# Side-chain requirements at a nanobody interface with (R)-2-hydroxyglutarate dehydrogenase

A surface built mostly from loops, with hydrophobic side chains lying among charged ones, poses a double problem. A binder must cover the nonpolar groups while leaving nearby charges and backbone amides with either water or a suitable partner. The site considered here, on (R)-2-hydroxyglutarate dehydrogenase (hgdH) from Acidaminococcus fermentans, is of this kind, and the binder is a 121-residue nanobody. All structures and outcomes described here are model predictions rather than experimental results.

Target sequence: MKVLCYGVRDVELPIFEACNKEFGYDIKCVPDYLNTKETAEMAAGFDAVILRGNCFANKQNLDIYKKLGVKYILTRTAGTDHIDKEYAKELGFPMAFVPRYSPNAIAELAVTQAMMLLRHTAYTTSRTAKKNFKVDAFMFSKEVRNCTVGVVGLGRIGRVAAQIFHGMGATVIGEDVFEIKGIEDYCTQVSLDEVLEKSDIITIHAPYIKENGAVVTRDFLKKMKDGAILVNCARGQLVDTEAVIEAVESGKLGGYGCDVLDGEASVFGKDLEGQKLENPLFEKLVDLYPRVLITPHLGSYTDEAVKNMVEVSYQNLKDLAETGDCPNKIK

Starting nanobody: QVQLQESGGGLVQPGSSLRLSCAASGFDFSYYTMAWVRQAPGKGPEWVSSISHSGTRTYYATSVKGRFSISRDNPSKTLYLQMNSLRPEDSAVYYCARMIQVYEGYTYDYRGQGTQVTVSS

The predicted pose of the binder on its target:
Amino acid sequence: MKVLCYGVRDVELPIFEACNKEFGYDIKCVPDYLNTKETAEMAAGFDAVILRGNCFANKQNLDIYKKLGVKYILTRTAGTDHIDKEYAKELGFPMAFVPRYSPNAIAELAVTQAMMLLRHTAYTTSRTAKKNFKVDAFMFSKEVRNCTVGVVGLGRIGRVAAQIFHGMGATVIGEDVFEIKGIEDYCTQVSLDEVLEKSDIITIHAPYIKENGAVVTRDFLKKMKDGAILVNCARGQLVDTEAVIEAVESGKLGGYGCDVLDGEASVFGKDLEGQKLENPLFEKLVDLYPRVLITPHLGSYTDEAVKNMVEVSYQNLKDLAETGDCPNKIK
Amino acid sequence: QVQLQESGGGLVQPGSSLRLSCAASGFDFSYYTMAWVRQAPGKGPEWVSSISHSGTRTYYATSVKGRFSISRDNPSKTLYLQMNSLRPEDSAVYYCARMIQVYEGYTYDYRGQGTQVTVSS
Repeated sequence: MKVLCYGVRDVELPIFEACNKEFGYDIKCVPDYLNTKETAEMAAGFDAVILRGNCFANKQNLDIYKKLGVKYILTRTAGTDHIDKEYAKELGFPMAFVPRYSPNAIAELAVTQAMMLLRHTAYTTSRTAKKNFKVDAFMFSKEVRNCTVGVVGLGRIGRVAAQIFHGMGATVIGEDVFEIKGIEDYCTQVSLDEVLEKSDIITIHAPYIKENGAVVTRDFLKKMKDGAILVNCARGQLVDTEAVIEAVESGKLGGYGCDVLDGEASVFGKDLEGQKLENPLFEKLVDLYPRVLITPHLGSYTDEAVKNMVEVSYQNLKDLAETGDCPNKIK
Repeated sequence: QVQLQESGGGLVQPGSSLRLSCAASGFDFSYYTMAWVRQAPGKGPEWVSSISHSGTRTYYATSVKGRFSISRDNPSKTLYLQMNSLRPEDSAVYYCARMIQVYEGYTYDYRGQGTQVTVSS
């Protein structure tokens, strides 16, 4: 089985090779994304492809894959909107994805951003990088053990975030649209209003449902404690970006951290140093550093997340090839 | 065994009101987000409204916002949909559905047999 893997960075190569020991595929990893006719034609002589989110399996590229004799389309992503699923089914491509890969990776990044904002480490280290070692009042911090941490969304990722903050000594409360069992040792499930009223730190781990709109609205922010910290490492659409900017500017939010932005494709993955950003809200967010921390969608860029993405993709291919089905088949 | 039984549908004139009920049994009703979904003849299912386990968060499709109101009574294990200012385009079979969370969203794992709402002069 010959497998072409797109969008593979050098640091990921050892993981692809190690995971392959149990499967024995003939793998080729390339840094290129599936986004042009030329990158689609790289699949000549391959039986299967493993895509990333910046790979576009559109009609043109799927036609090329069909002509080249590619049989299986795999994606090492939870999202599948980069694949024209209906056309791929029409052409007879079995497809599979990776529904989850590491809740710990995402939760840890959210905790990291919250702690950087609480302890003012971005502010402080940016000054010491310029050899300024003076201590000032903006460096004074509340210890997390004296904080209430609110977790909005108590799925797999939110529960890991709650466990970590609990292990650090925080009082942890959380909200979910379901009643969540088995969390009592590290988290008290409360109403959203109670999360807003009591929390010094709020971290968002809810799914985005288009019909529900943003979770973090102006009303949400108004109900938060003055000077509280907000972190979003889930989905950019969960947050009204303009409302958050206003809240940071007024001091209603003491800090905002995120790994996602609504419309992030215009900036993430690009070197835009020295340039004005096209989206004026993103320009304002960048200008609010260090009270606003932005990481460019790094939540799953870890050893365990990559390992799980690759292992599940290899297993999906094995299942599709041996039986014509797999648990993670794209319908 | 999970059961959901809808009632309260009927034939009404435009501008009328109806109240739908859904009796739930066979599961811990108070743990679940519940929804109303409707399906008109020849069309796919359309989400109408959902309500969180405690009733504190409610959501509505744009087409019904301001006219419909979802509620629940957890002691009686009953879900409600109050439908005001009914229009002919509201005509459908209305289903009560239990929601579950899947990896990046929600889906329905059970629904009832539905109750017919017809809005016609």

Residues are numbered sequentially along each chain, not by an antibody scheme. In the starting model, all three complementarity-determining regions (CDRs) meet the target loop carrying V177, F178 and E179. Binder residues Y32, T33, H53, Q101 and Y106 surround target F178, while binder Y31 and H53 form backbone-to-backbone hydrogen bonds with target E179 and V177, respectively. Salt bridges join binder R57 to target E175 and binder E104 to target R235. Each step ranks a variant against the current lead, initially this starting design.

(1) With M99L in CDR3, predicted affinity stays about the same. Leucine, like methionine, only grazes target F178, so the exchange of similarly sized nonpolar side chains changes little. A hydrogen bond appears between binder Y103 and the backbone of target A78 without evident benefit, and M99 is retained.

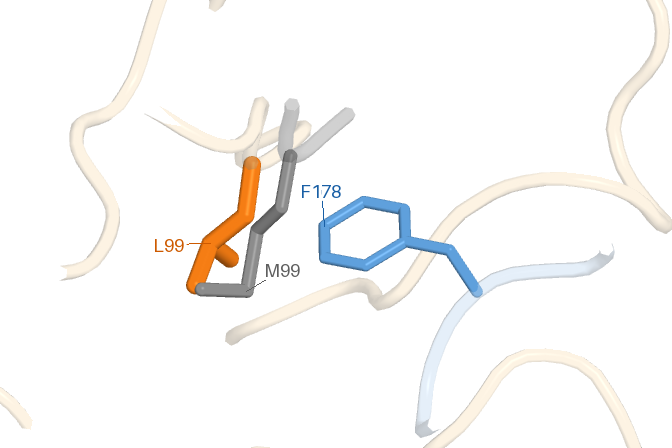
M99L beside target F178, with the old side chain in gray, the new one in orange and target residues in blue. In every panel, a dashed line is a polar contact in that particular model; the description keeps to bonds found in a majority of the models.

(2) The Y59M variant is predicted to engage the target far less strongly than the current lead does. The CDR2 tyrosine rests against target N212, whereas the methionine variant cannot be placed reliably. A flexible chain may be a poor substitute for a flat ring here, and the mutation is dropped.

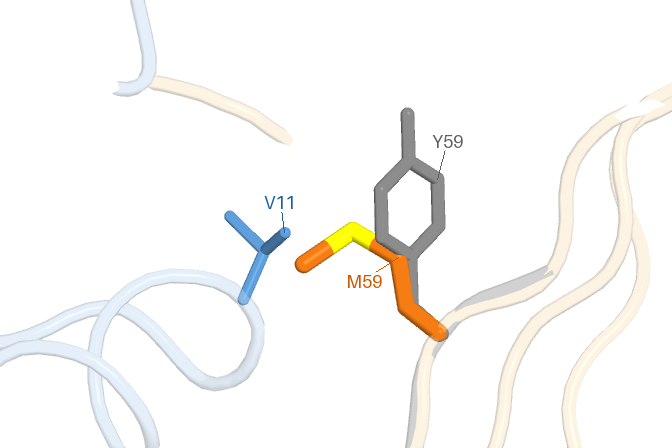
Y59M with target V11, the previous binder being superposed on the new pose.

(3) With Y103M in place, modelled binding is much weaker than for the current lead. This CDR3 tyrosine lies against target F97 and P99, a nonpolar patch that methionine might seem to suit. The variant has no dependable binding geometry, so the contacts leave the size of the loss unexplained. The lead is unchanged.

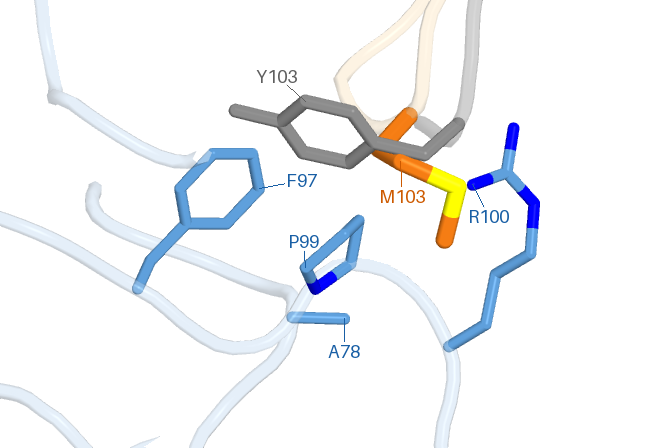
Y103M with target A78, F97, P99 and R100.

(4) Y59W in CDR2 is predicted to favor binding. Tryptophan preserves the contact with target N212 and also reaches target V177. The larger ring plausibly covers more nonpolar surface on the central loop, which, taken with step 2, suggests a preference for a broad aromatic face. This variant becomes the current lead.

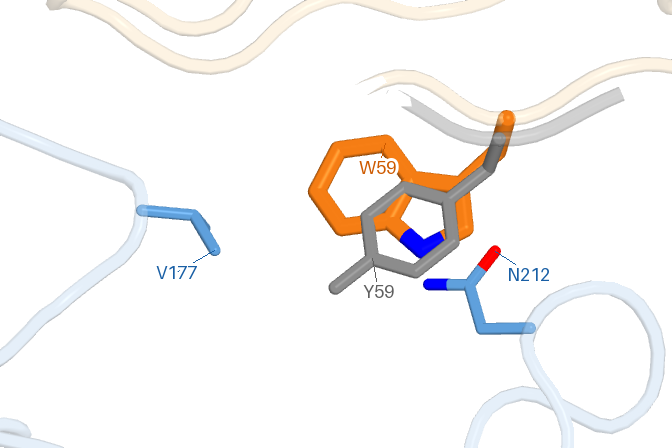
Y59W with target V177 and N212.

(5) Following M99G, affinity is expected to fall sharply. In the current lead, binder M99 packs against target F178, but the glycine variant has no well-defined placement. Since leucine is tolerated in step 1, the likely need is for nonpolar bulk, although glycine may also make CDR3 too flexible. Methionine stays.

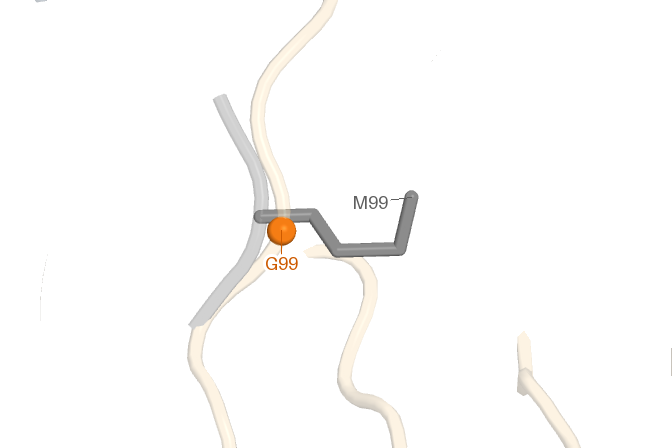
M99G, with the previous binder superposed on the new pose.

(6) The Y32W variant binds far less strongly than the current lead in the prediction. The CDR1 tyrosine sits against target F178, and with tryptophan the arrangement of the complex becomes uncertain. The larger ring may not fit among the other binder residues gathered there, so Y32 is kept.

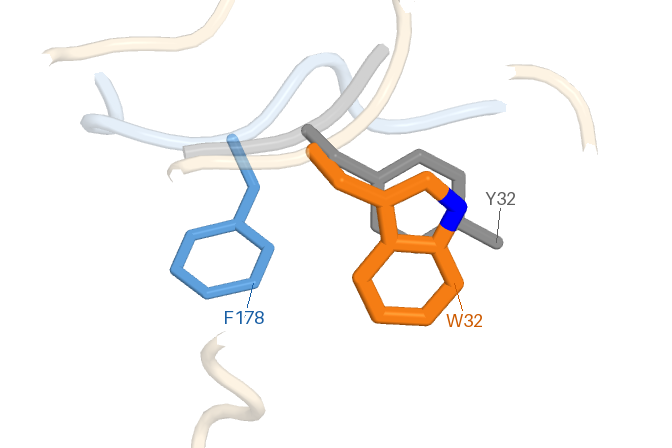
Y32W beside target F178.

(7) With Q101V+Y103D in CDR3, computed binding is much weaker. In the current lead, binder Q101 contacts target F178, and binder Y103 lies against target A78, P99 and R100. No trustworthy contacts can be assigned to the variant. Aspartate may be costly to bury on this partly nonpolar patch, and branched valine may fit poorly, but their effects cannot be separated. Neither is carried forward.

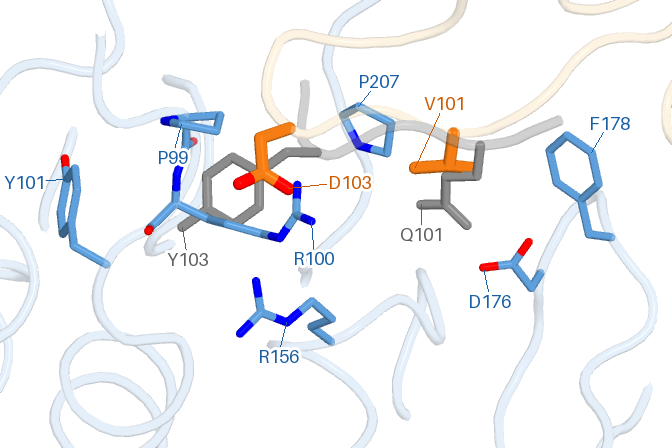
Q101V+Y103D with nearby target residues, including P99, R100, D176 and F178.

(8) T33V+R57Y, spanning CDR1 and CDR2, strongly disfavors binding in the model. Valine lacks the hydroxyl with which binder T33 can hydrogen-bond to the backbone of target V177, and tyrosine cannot reproduce the salt bridge from binder R57 to target E175. The variant has no convincing pose, and either mutation could be responsible. Both are discarded.

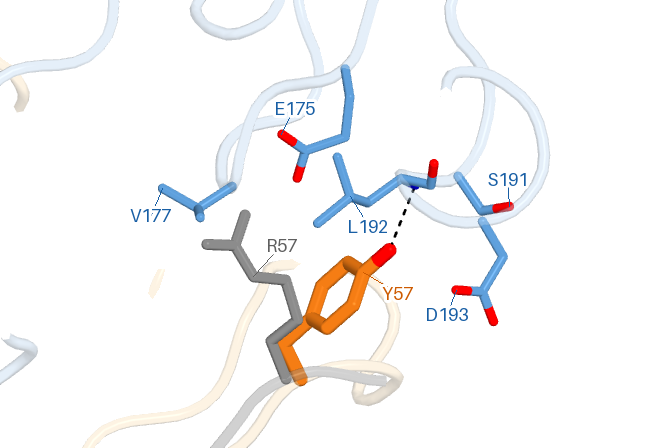
R57Y with target E175, V177, S191, L192 and D193.

(9) On introducing T33A+Y103P, predicted affinity rises substantially. Binder A33 gives up the hydrogen bond to target V177, packing against that residue instead while staying in contact with target F178. Binder P103 meets target F97 and P99, where tyrosine touches A78, P99 and R100. Alanine may allow a closer nonpolar fit and proline may stiffen CDR3, but neither can be credited alone. The threonine hydrogen bond is evidently dispensable in this combination, which becomes the current lead.

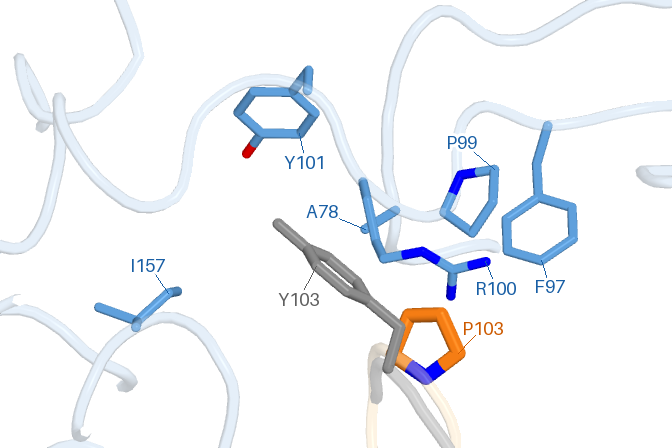
Y103P with nearby target residues, including A78, F97, P99 and R100.

(10) The Q101T variant is expected to engage the target less strongly than the current lead does. Glutamine now only brushes target G155 and F178, whereas threonine packs against F178, and binder H53 gains a hydrogen bond to target Q189. These apparent gains do not explain the decline, and the mutation is not kept.

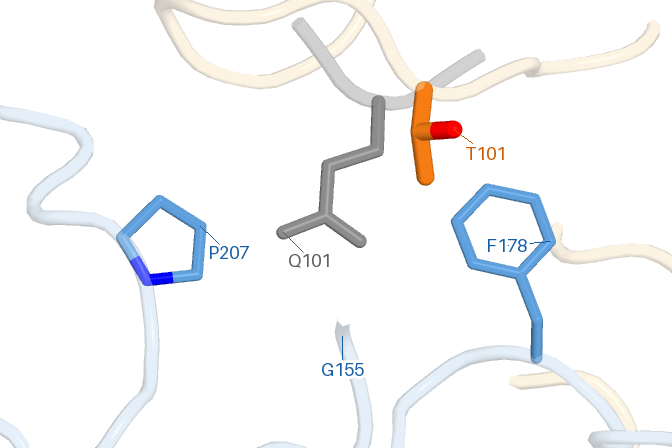
Q101T with target G155, F178 and P207.

(11) With Q101H in place, predicted binding is about the same as for the current lead. Histidine makes only marginal contact with target F178, much as glutamine does. The bond from binder H53 to target Q189 appears again, and binder E104 meets target F97, but these bring no net advantage. The lead stands.

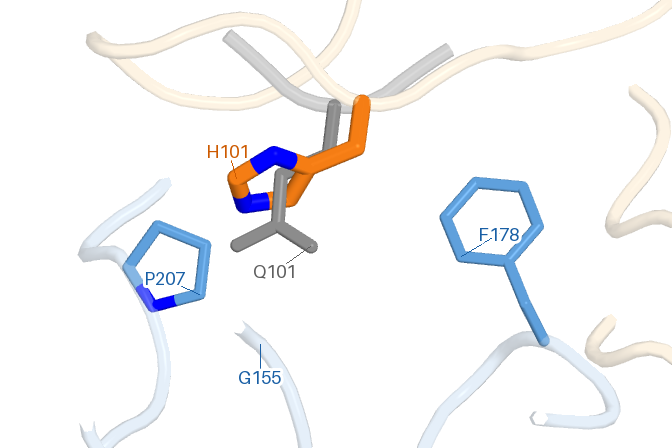
Q101H with target G155, F178 and P207.

(12) P103L in CDR3 has an essentially neutral influence on modelled binding. Leucine keeps the contact with target P99 and trades target F97 for A78, while binder E104 gains a hydrogen bond to the backbone of target G79. The rigidity of proline therefore seems unnecessary, or its loss is compensated. Proline remains in the lead.

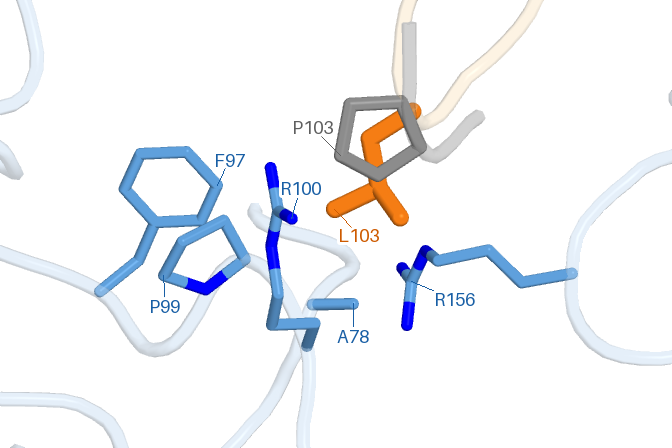
P103L with target A78, F97, P99, R100 and R156.

(13) In the case of Q101R, affinity is predicted to increase slightly. Arginine packs against target G155 and F178, which glutamine only skims, and forms a salt bridge with target D176. Its reach and positive charge probably explain the modest gain. The bond from binder H53 to target Q189 also forms, but is a less likely cause because it accompanies threonine and histidine too. The mutation is carried forward.

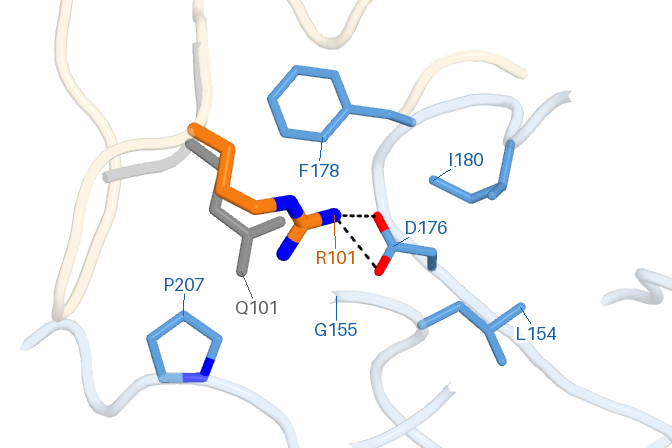
Q101R with nearby target residues, including G155, D176 and F178.

(14) The A33Y variant is computed to engage the target far less strongly than the current lead does. Alanine fits against target V177 and F178, whereas the tyrosine variant yields no reliable complex. There is probably too little room for an aromatic ring, and A33 is retained.

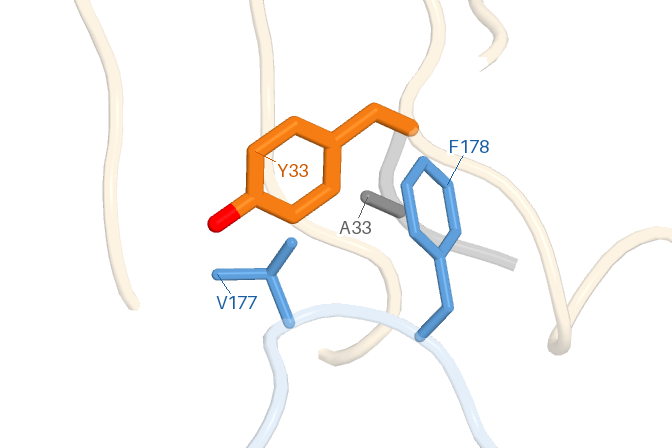
A33Y with target V177 and F178.

The best design of the series is that of step 13, T33A+Y59W+Q101R+Y103P. Its interface is modelled with confidence, and its predicted binding is far better than that of the starting nanobody.

Final sequence: QVQLQESGGGLVQPGSSLRLSCAASGFDFSYYAMAWVRQAPGKGPEWVSSISHSGTRTWYATSVKGRFSISRDNPSKTLYLQMNSLRPEDSAVYYCARMIRVPEGYTYDYRGQGTQVTVSS

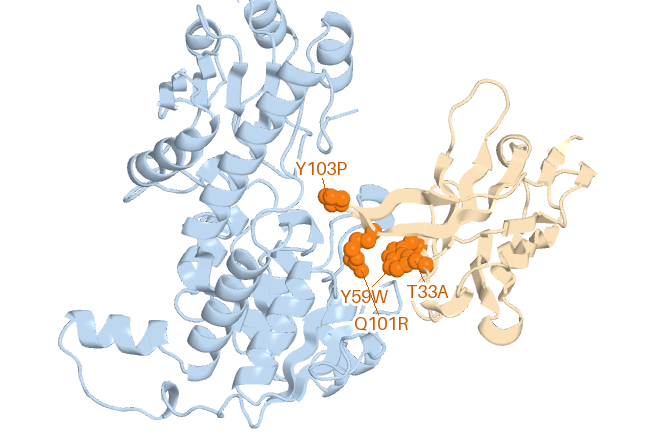
The final complex, with the target in pale blue, the binder in pale orange and the side chains that differ from the start as orange spheres.

The predictions favor a binder that encloses target V177 and F178 with side chains of well-matched size. On the binder, this means tyrosine at 32, a small residue such as alanine at 33, tryptophan at 59, and methionine or leucine at 99. Binder Y31, H53 and Y106 also hold this loop, although none is varied. Against target P99, proline and leucine serve about equally at binder position 103 alongside A33. Nonpolar character alone may not suffice there, since methionine fares badly in the starting background.

Around this core, the favored design pairs charges: binder R101 with target D176, for a slight predicted gain, and binder R57 and E104 with target E175 and R235, whose separate contributions are untested. The predictions argue against greater ring size at binder position 32, an aromatic ring at 33, methionine at 59 or 103, glycine at 99 and threonine at 101, as well as the combinations Q101V+Y103D and T33V+R57Y.